Side-chain swaps in a minibinder against an apricot protein

The target is the reverse transcriptase zinc-binding domain-containing protein from Prunus armeniaca.

Target sequence: MVSAMSLLWFNQNIPRMSFIMWMAIKGKLPTLERIAAYRPLVVTSCPLCHGPPESIDHLFFKCSYSEAIWRQIIRKCRVVGIPHSWHLLIPWASSSWNGKSARSVVKRLCLAASVYFIWKDRNCRIFRNSFCPLL

Starting binder sequence: SFEYVYEYFEDAYEFLKERVKDNPELRRKLREFKRKIEELKEILDSDPDEVKKKIRKIIKILKEILKRVLGDDEFVEWLMKQFEIIIQ

Structure prediction before any mutation:
Amino acid sequence: MVSAMSLLWFNQNIPRMSFIMWMAIKGKLPTLERIAAYRPLVVTSCPLCHGPPESIDHLFFKCSYSEAIWRQIIRKCRVVGIPHSWHLLIPWASSSWNGKSARSVVKRLCLAASVYFIWKDRNCRIFRNSFCPLL
Amino acid sequence: SFEYVYEYFEDAYEFLKERVKDNPELRRKLREFKRKIEELKEILDSDPDEVKKKIRKIIKILKEILKRVLGDDEFVEWLMKQFEIIIQ
Repeated sequence: MVSAMSLLWFNQNIPRMSFIMWMAIKGKLPTLERIAAYRPLVVTSCPLCHGPPESIDHLFFKCSYSEAIWRQIIRKCRVVGIPHSWHLLIPWASSSWNGKSARSVVKRLCLAASVYFIWKDRNCRIFRNSFCPLL
Repeated sequence: SFEYVYEYFEDAYEFLKERVKDNPELRRKLREFKRKIEELKEILDSDPDEVKKKIRKIIKILKEILKRVLGDDEFVEWLMKQFEIIIQ
């Protein structure tokens, strides 16, 4: 997808966050919904909110836990008109946040960081302390 | 049954291909990685224990490349543990 490259490969990117963001954009993060395709008895409810099945679209940012975090971030960035589903958000952000200005760079960093830390927190909850070093 | 692992390796290759362009040693290692995942594709339906052995060898190569590209050994170890859990 050509439209998403500006969200990943800009001068100020943090490589580990860009890698997780790349996986999320490709739909390749190993969410419980994806794991259930290979191990059918796996419980798929979201580990963060304990409600709907965990999918990329749920985690970013329909989950009540992740949505609360994301809402605070977009409020601080003074973003208006932002789409609320992952599949609409990525093309919108790619077209809206592709400049060299500090504001554009900060918004791209905030998106990548949000995806990264929510994914780490989710793993921490599933694997309890094995993947939760001091945050 | 192991097709999804091959697909993960292909996605990692696409990510890394554009990030190693200026390093001949890493480009050679990435070509070895690509060759190994093509070999894996040829045997996906064979004995699962042999497929898992091949996958583990490929993971070692991938870790080495990712550590060089991402510059964060601890993160790469953490990341690859996620995929090993899925593969088991």

The structures here are all computed, and every effect on binding is a prediction drawn from them rather than a measurement.

1. The starting binder is our first reference, and this design makes two swaps in it, F15H and D72E. F15, on helix 1, lies against target W9, F19 and W22, while the loop residue D72 only grazes target R16. With these swaps, the binder is expected to bind less tightly. The modelled complex is too uncertain to read contacts from. Histidine is probably a poorer partner for that aromatic patch, being smaller and more polar, though we cannot separate its effect from that of D72E.

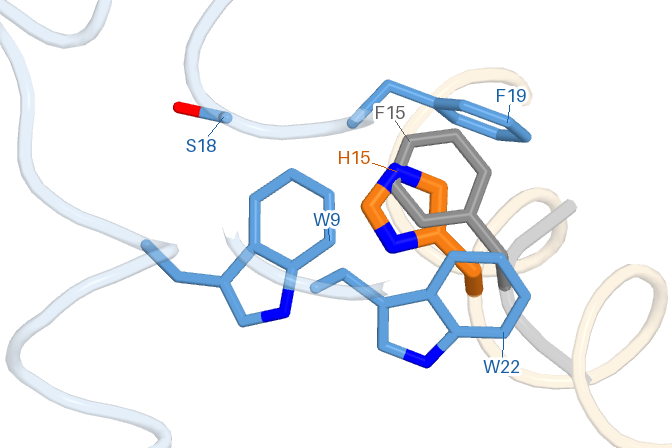
F15H beside target W9, S18, F19 and W22, with the old side chain in gray, the new one in orange and target residues in blue. Each close-up shows one of several predicted models, with close polar atoms joined by dashes; some don't hold up in repeat predictions, and the text doesn't count them.

2. Next come Y4P and Q82L. Y4, early in helix 1, rests on target Y38, and Q82, on helix 4, hydrogen-bonds to target N123. Provided both swaps are present, the binder's hold is predicted to loosen sharply, so neither is kept. No dependable binding geometry emerges. Either swap could be responsible: proline removes the aromatic ring and constrains the backbone, and a leucine side chain cannot make the hydrogen bond.

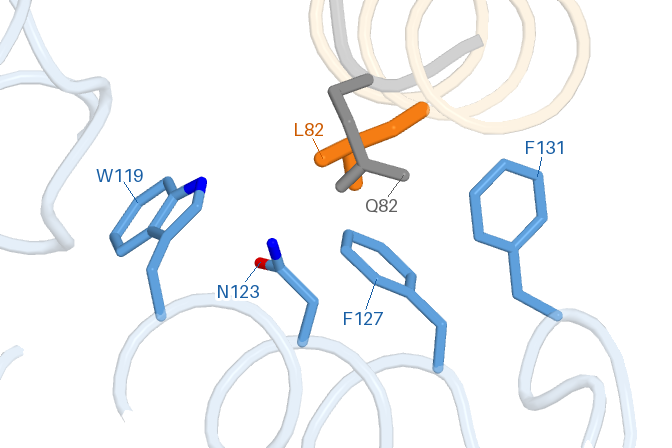
Q82L with target W119, N123, F127 and F131.

3. E7R and D11Q change two acids a turn apart on helix 1. E7 forms a salt bridge with target K28, and D11 pairs with target K26 and K28. Following these swaps, the binder is predicted to bind far more weakly, and the reference stands. The new side chains cannot be placed reliably. An arginine facing a lysine suggests repulsion, but the glutamine may contribute too.

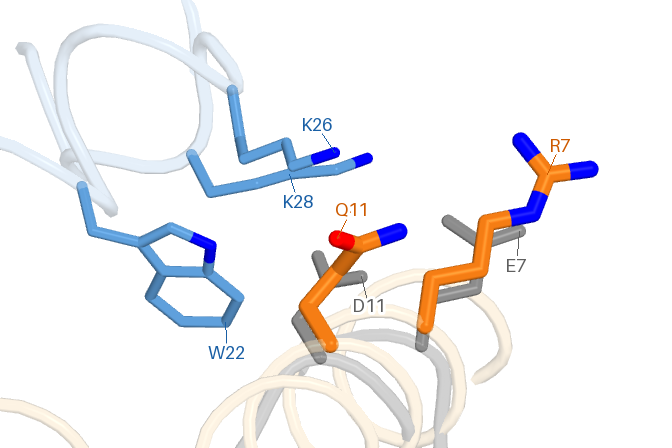
E7R and D11Q near target W22, K26 and K28.

4. F75W and I85Y enlarge two residues on helix 4. F75 sits against target R16, I20 and Y116, while I85 touches target F127 and has a backbone hydrogen bond with target R39. It seems from the prediction that this variant binds less strongly than the reference, and it is dropped. Crowding by the larger rings is plausible, although there is no trustworthy complex to check that against.

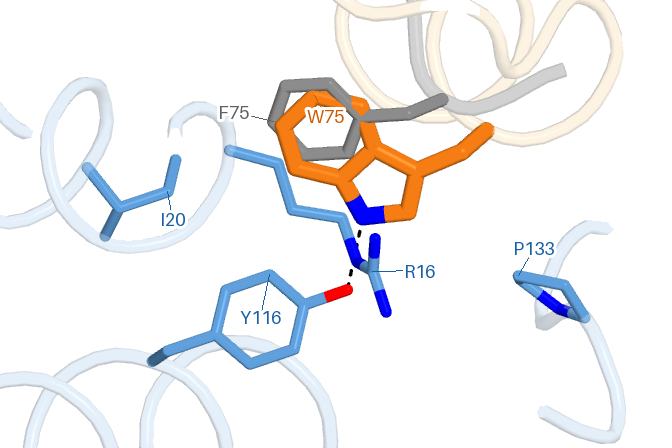
F75W among target R16, I20, Y116 and P133.

5. Y4D alone replaces the tyrosine that leans on target Y38 with a short acid. Given Y4D, we would expect diminished binding from the model, so the reference is unchanged. Where the aspartate ends up is uncertain. The simplest reading is that the starting binder draws some support from the ring contact with Y38.

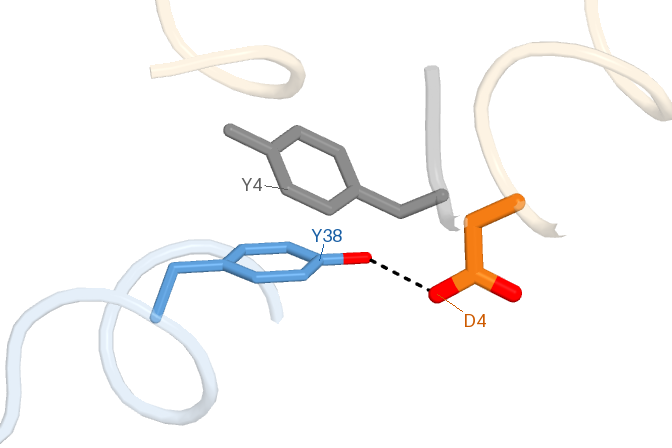
Y4D next to target Y38.

6. This design combines Y4V with E7Y, changing the residues that meet target Y38 and K28, respectively. Under these swaps, predicted binding is far worse, and both are discarded. The binder finds no convincing placement. Losing the ring contact and the salt bridge together could explain the drop, but their shares are unknown.

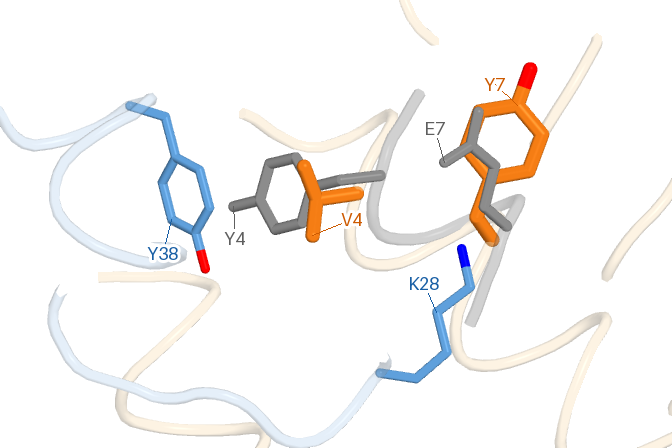
Y4V and E7Y with target K28 and Y38.

7. R19W sits farther along helix 1, where the arginine lies against target W9. With R19W, the binder is expected to bind less tightly, so arginine stays. There are no reliable new contacts to explain this. Perhaps a rigid indole fits this spot less readily than a flexible chain with a polar tip.

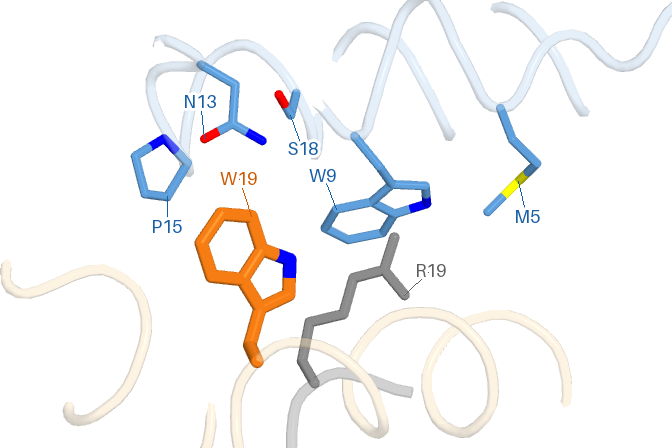
R19W amid target M5, W9, N13, P15 and S18.

8. Y4D returns, now with D11V. In the reference, Y4 touches target Y38 and D11 forms salt bridges with target K26 and K28. Provided both swaps are present, the modelled hold tightens greatly, and this design becomes the reference. V11 nestles against target W22, M23, K26 and K28, with a backbone hydrogen bond to W22, while D4 only skims target R34 and Y38. Binder F15 gains contact with target S18 and binder R19 bonds to target N13, although binder Y8 loses its hydrogen bonds to target K28 and R34. Since Y4D alone is unfavorable, the gain points to D11V, at least alongside D4. Despite its lysines, this site probably acts as a hydrophobic pocket, lined by their methylene stems, the tryptophan and the methionine.

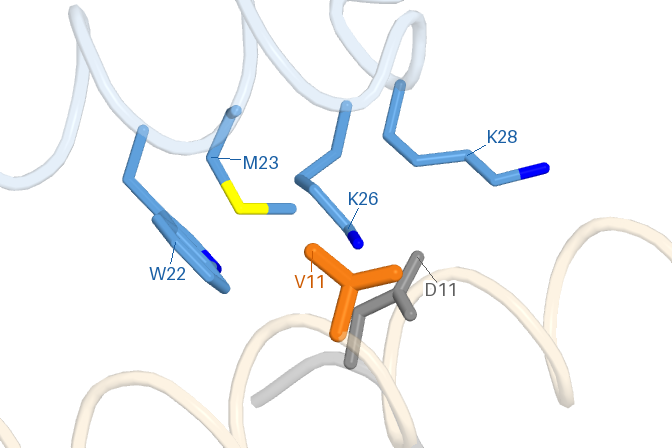
D11V with target W22, M23, K26 and K28.

9. E7L and Y8H alter neighbors on helix 1. E7 still pairs with target K28, and Y8 now lies against target M23. Following these swaps, the binder is predicted to bind much more weakly, and the reference stays. L7 hardly reaches K28, whereas H8 touches M23 and K28 and bonds to the K28 backbone. Binder D4 even gains salt bridges to target K28 and R34, so the contacts explain the size of the drop poorly. Loss of the acid at 7 is a suspect, as is the smaller ring at 8.

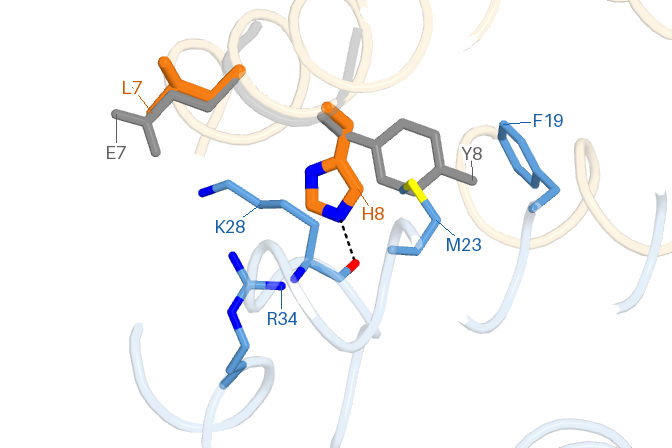
E7L and Y8H near target F19, M23, K28 and R34.

10. F2Y adds a hydroxyl to a residue in the binder's N-terminal loop that makes no consistent contact with the target. The F2Y variant seems, in the model, to bind more strongly than the reference, and takes its place. Y2 settles against target Y38. Nearby, binder D4 pairs with target R34, binder E7 lies along target K28, and binder Y8 reaches target P30. The tyrosine may restore the aromatic contact that position 4 used to supply and steady this end of the helix.

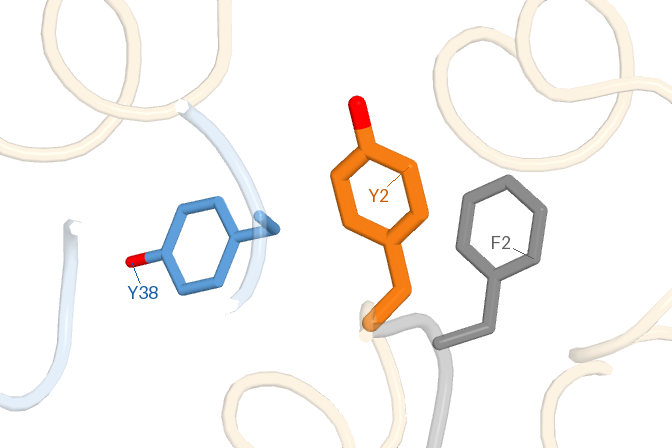
F2Y beside target Y38.

11. V11T and A12S put hydroxyls on helix 1, where V11 fills the site formed by target W22, M23, K26 and K28, and A12 touches target F19. Given these swaps, the model expects essentially unaltered binding, so we keep the reference. T11 and S12 make the same contacts as their predecessors. Threonine has nearly the shape of valine and serine is still small, which suggests that fit matters more here than strict hydrophobicity.

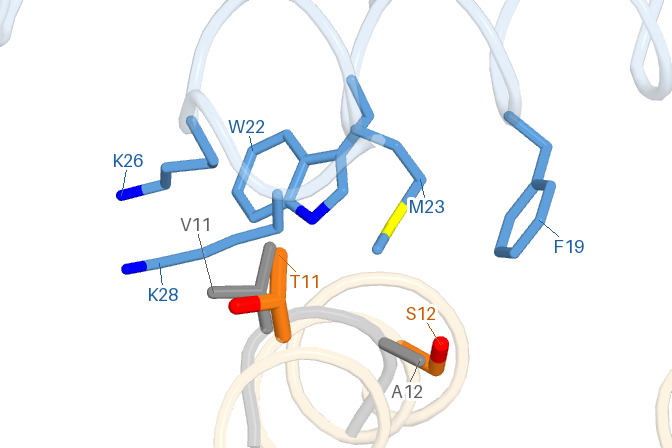
V11T and A12S with target F19, W22, M23, K26 and K28.

12. E7D shortens the acid that pairs with target K28, and A12E puts a longer, charged side chain where alanine meets target F19. Under this pair, computed binding is far worse, and neither is carried forward. The complex is poorly defined. A glutamate pressed against a phenyl ring would be costly, and aspartate may fall short of the lysine, but neither idea is tested alone.

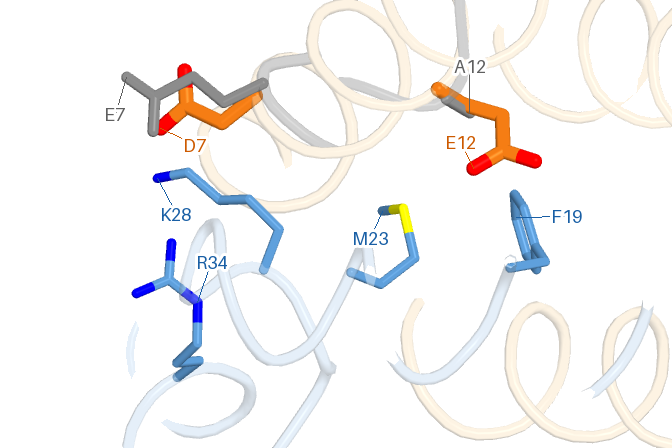
E7D and A12E laid onto the earlier design's pose, near target F19, M23, K28 and R34.

13. F15E and L79G act on helices 1 and 4. F15 contacts target W9, S18, F19 and W22, and L79 also meets target F19. With both swaps, the binder is expected to bind far less tightly, and the reference remains. No credible arrangement of the partners emerges. Both swaps presumably strip hydrophobic cover from F19, and glycine may also destabilize helix 4.

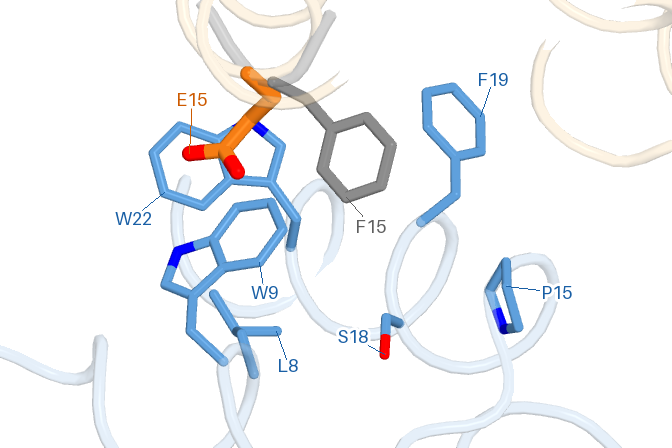
F15E laid onto the earlier design's pose, among target L8, W9, P15, S18, F19 and W22.

14. F15S changes only the phenylalanine that lies among target W9, S18, F19 and W22. Provided serine takes its place, the predicted hold loosens greatly, so F15 stays. Again the binder cannot be placed with any certainty, but here the loss belongs to one swap, with no added charge involved. Together with the histidine and glutamate designs, this argues that the patch needs a large nonpolar side chain.

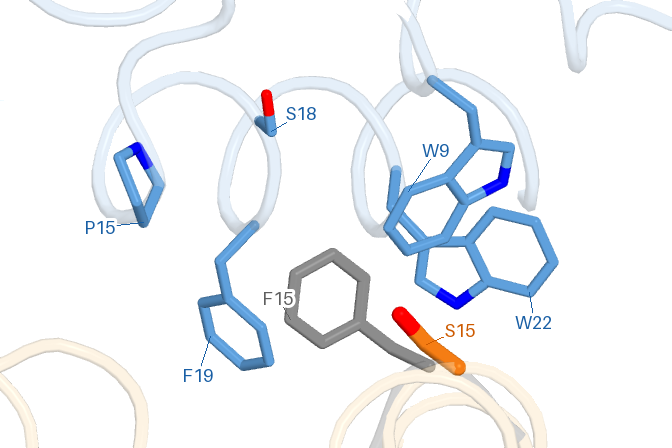
F15S laid onto the earlier design's pose, with target W9, P15, S18, F19 and W22.

15. W78M and Q82N trim two residues a turn apart on helix 4. W78 rests on target N123, while Q82 bonds to N123 and touches target F127. Following these swaps, the binder is predicted to bind more strongly, and this is the new reference. M78 contacts target N123 and C124. N82 tucks against target P30, I35 and F127 and hydrogen-bonds to target R122 and N123. The other side adjusts too: binder S1 bonds through its backbone to target Y38, binder Y8 trades target M23 for L29, and binder F15 leaves target W9. The smaller pair may let helix 4 seat more snugly, though neither swap can claim the gain alone.

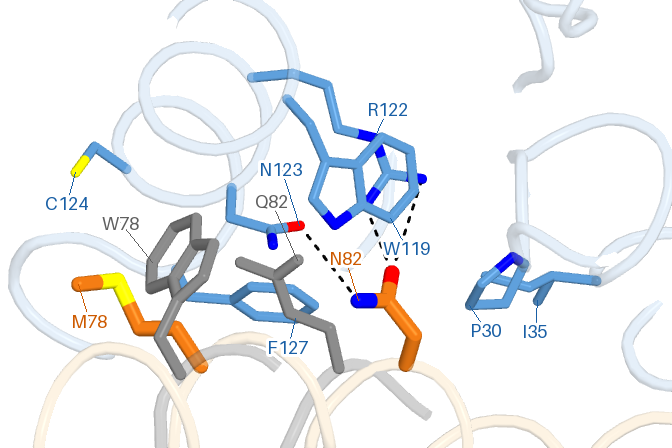
W78M and Q82N, with the old binder laid onto the new pose, near target P30, I35, R122, N123, C124 and F127.

16. L66M changes a helix 3 leucine that touches target F19. This variant seems, by prediction, to bind about as strongly as the reference, which is retained. M66 keeps the F19 contact, as one might expect from a similarly sized hydrophobic residue. Binder R19 loses its hydrogen bonds and packing with target N11, which hints that those contribute little.

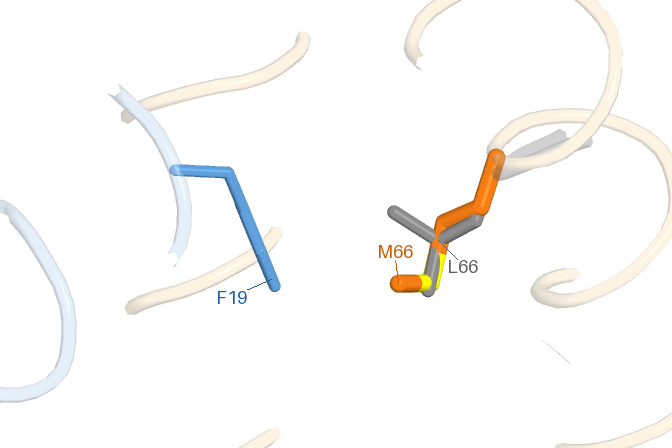
L66M beside target F19.

17. K81G removes a helix 4 side chain that lies on target F127, and Q88A shortens the binder's C-terminal residue, whose backbone bonds to target R39. Given both swaps, the model expects much the same binding, and the reference holds. G81 scarcely meets F127, A88 preserves the backbone bond, and binder D72 gains a salt bridge to target K120. Both original side chains look dispensable, although the new bridge could mask a small loss.

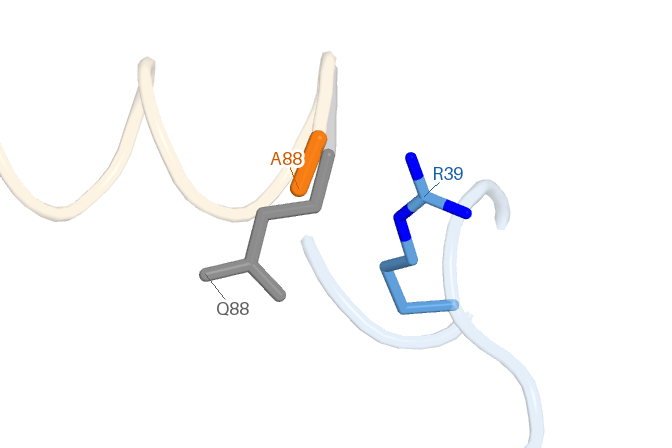
Q88A next to target R39.

18. L70A shrinks a helix 3 residue that contacts target P15, R16 and F19, while M78Y puts a ring where methionine meets target N123 and C124. Under these swaps, predicted binding is about unchanged, and they are not adopted. A70 retains only R16. Y78 keeps the methionine's partners and adds target F127 and R128, hydrogen-bonding to the latter. Binder R19 shifts from target N11 to W9 and N13, and binder F15 regains W9. Gains at 78 may offset losses at 70, or both positions may simply be tolerant.

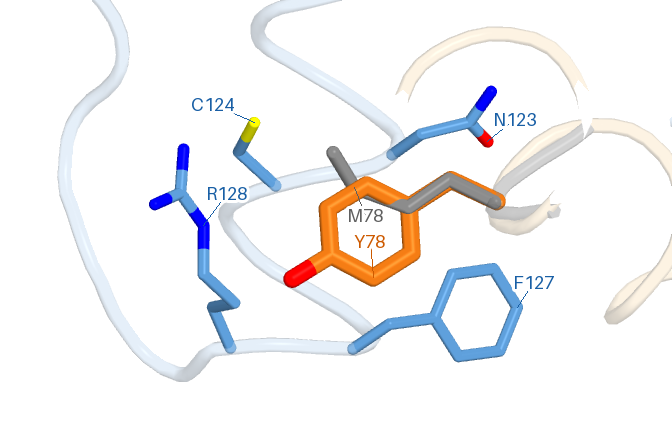
M78Y with target N123, C124, F127 and R128.

The best binder overall is design 15, which carries F2Y, Y4D, D11V, W78M and Q82N. It is predicted to bind far better than the starting binder, with a confidently modelled interface.

Final sequence: SYEDVYEYFEVAYEFLKERVKDNPELRRKLREFKRKIEELKEILDSDPDEVKKKIRKIIKILKEILKRVLGDDEFVEMLMKNFEIIIQ

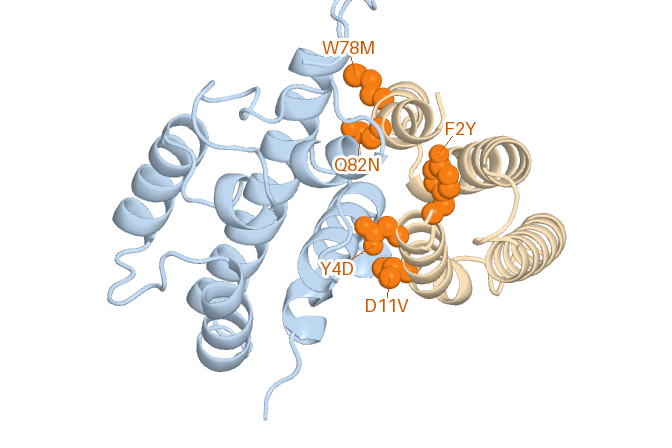
The whole final complex, with the target in pale blue, the binder in pale orange and side chains that differ from the start as orange spheres.

The predictions favor a binder whose helix 1 covers the target's hydrophobic surface around F19, W22 and M23. The clearest preferences are a large nonpolar ring at binder position 15 and a compact, uncharged, beta-branched residue at 11, either valine or threonine, even with target lysines close by. They also favor tyrosine at 2 against target Y38 and arginine over tryptophan at 19. On the weaker evidence of paired swaps, they favor keeping glutamate at 7 opposite target K28, tyrosine at 8, and alanine or serine at 12.

On helix 4, the favored arrangement has asparagine at 82, bonding to target R122 and N123, together with methionine at 78, while binder F75, L79, I85 and I86 supply nonpolar packing. Positions 66, 81 and 88 tolerate the swaps tried, as do 70 and 78 when changed together. The predictions argue against small or polar residues at 15 and, less directly, against replacing the glutamate at 7, putting a long acid at 12, using glycine at 79 or leucine at 82, or enlarging 75 and 85 together.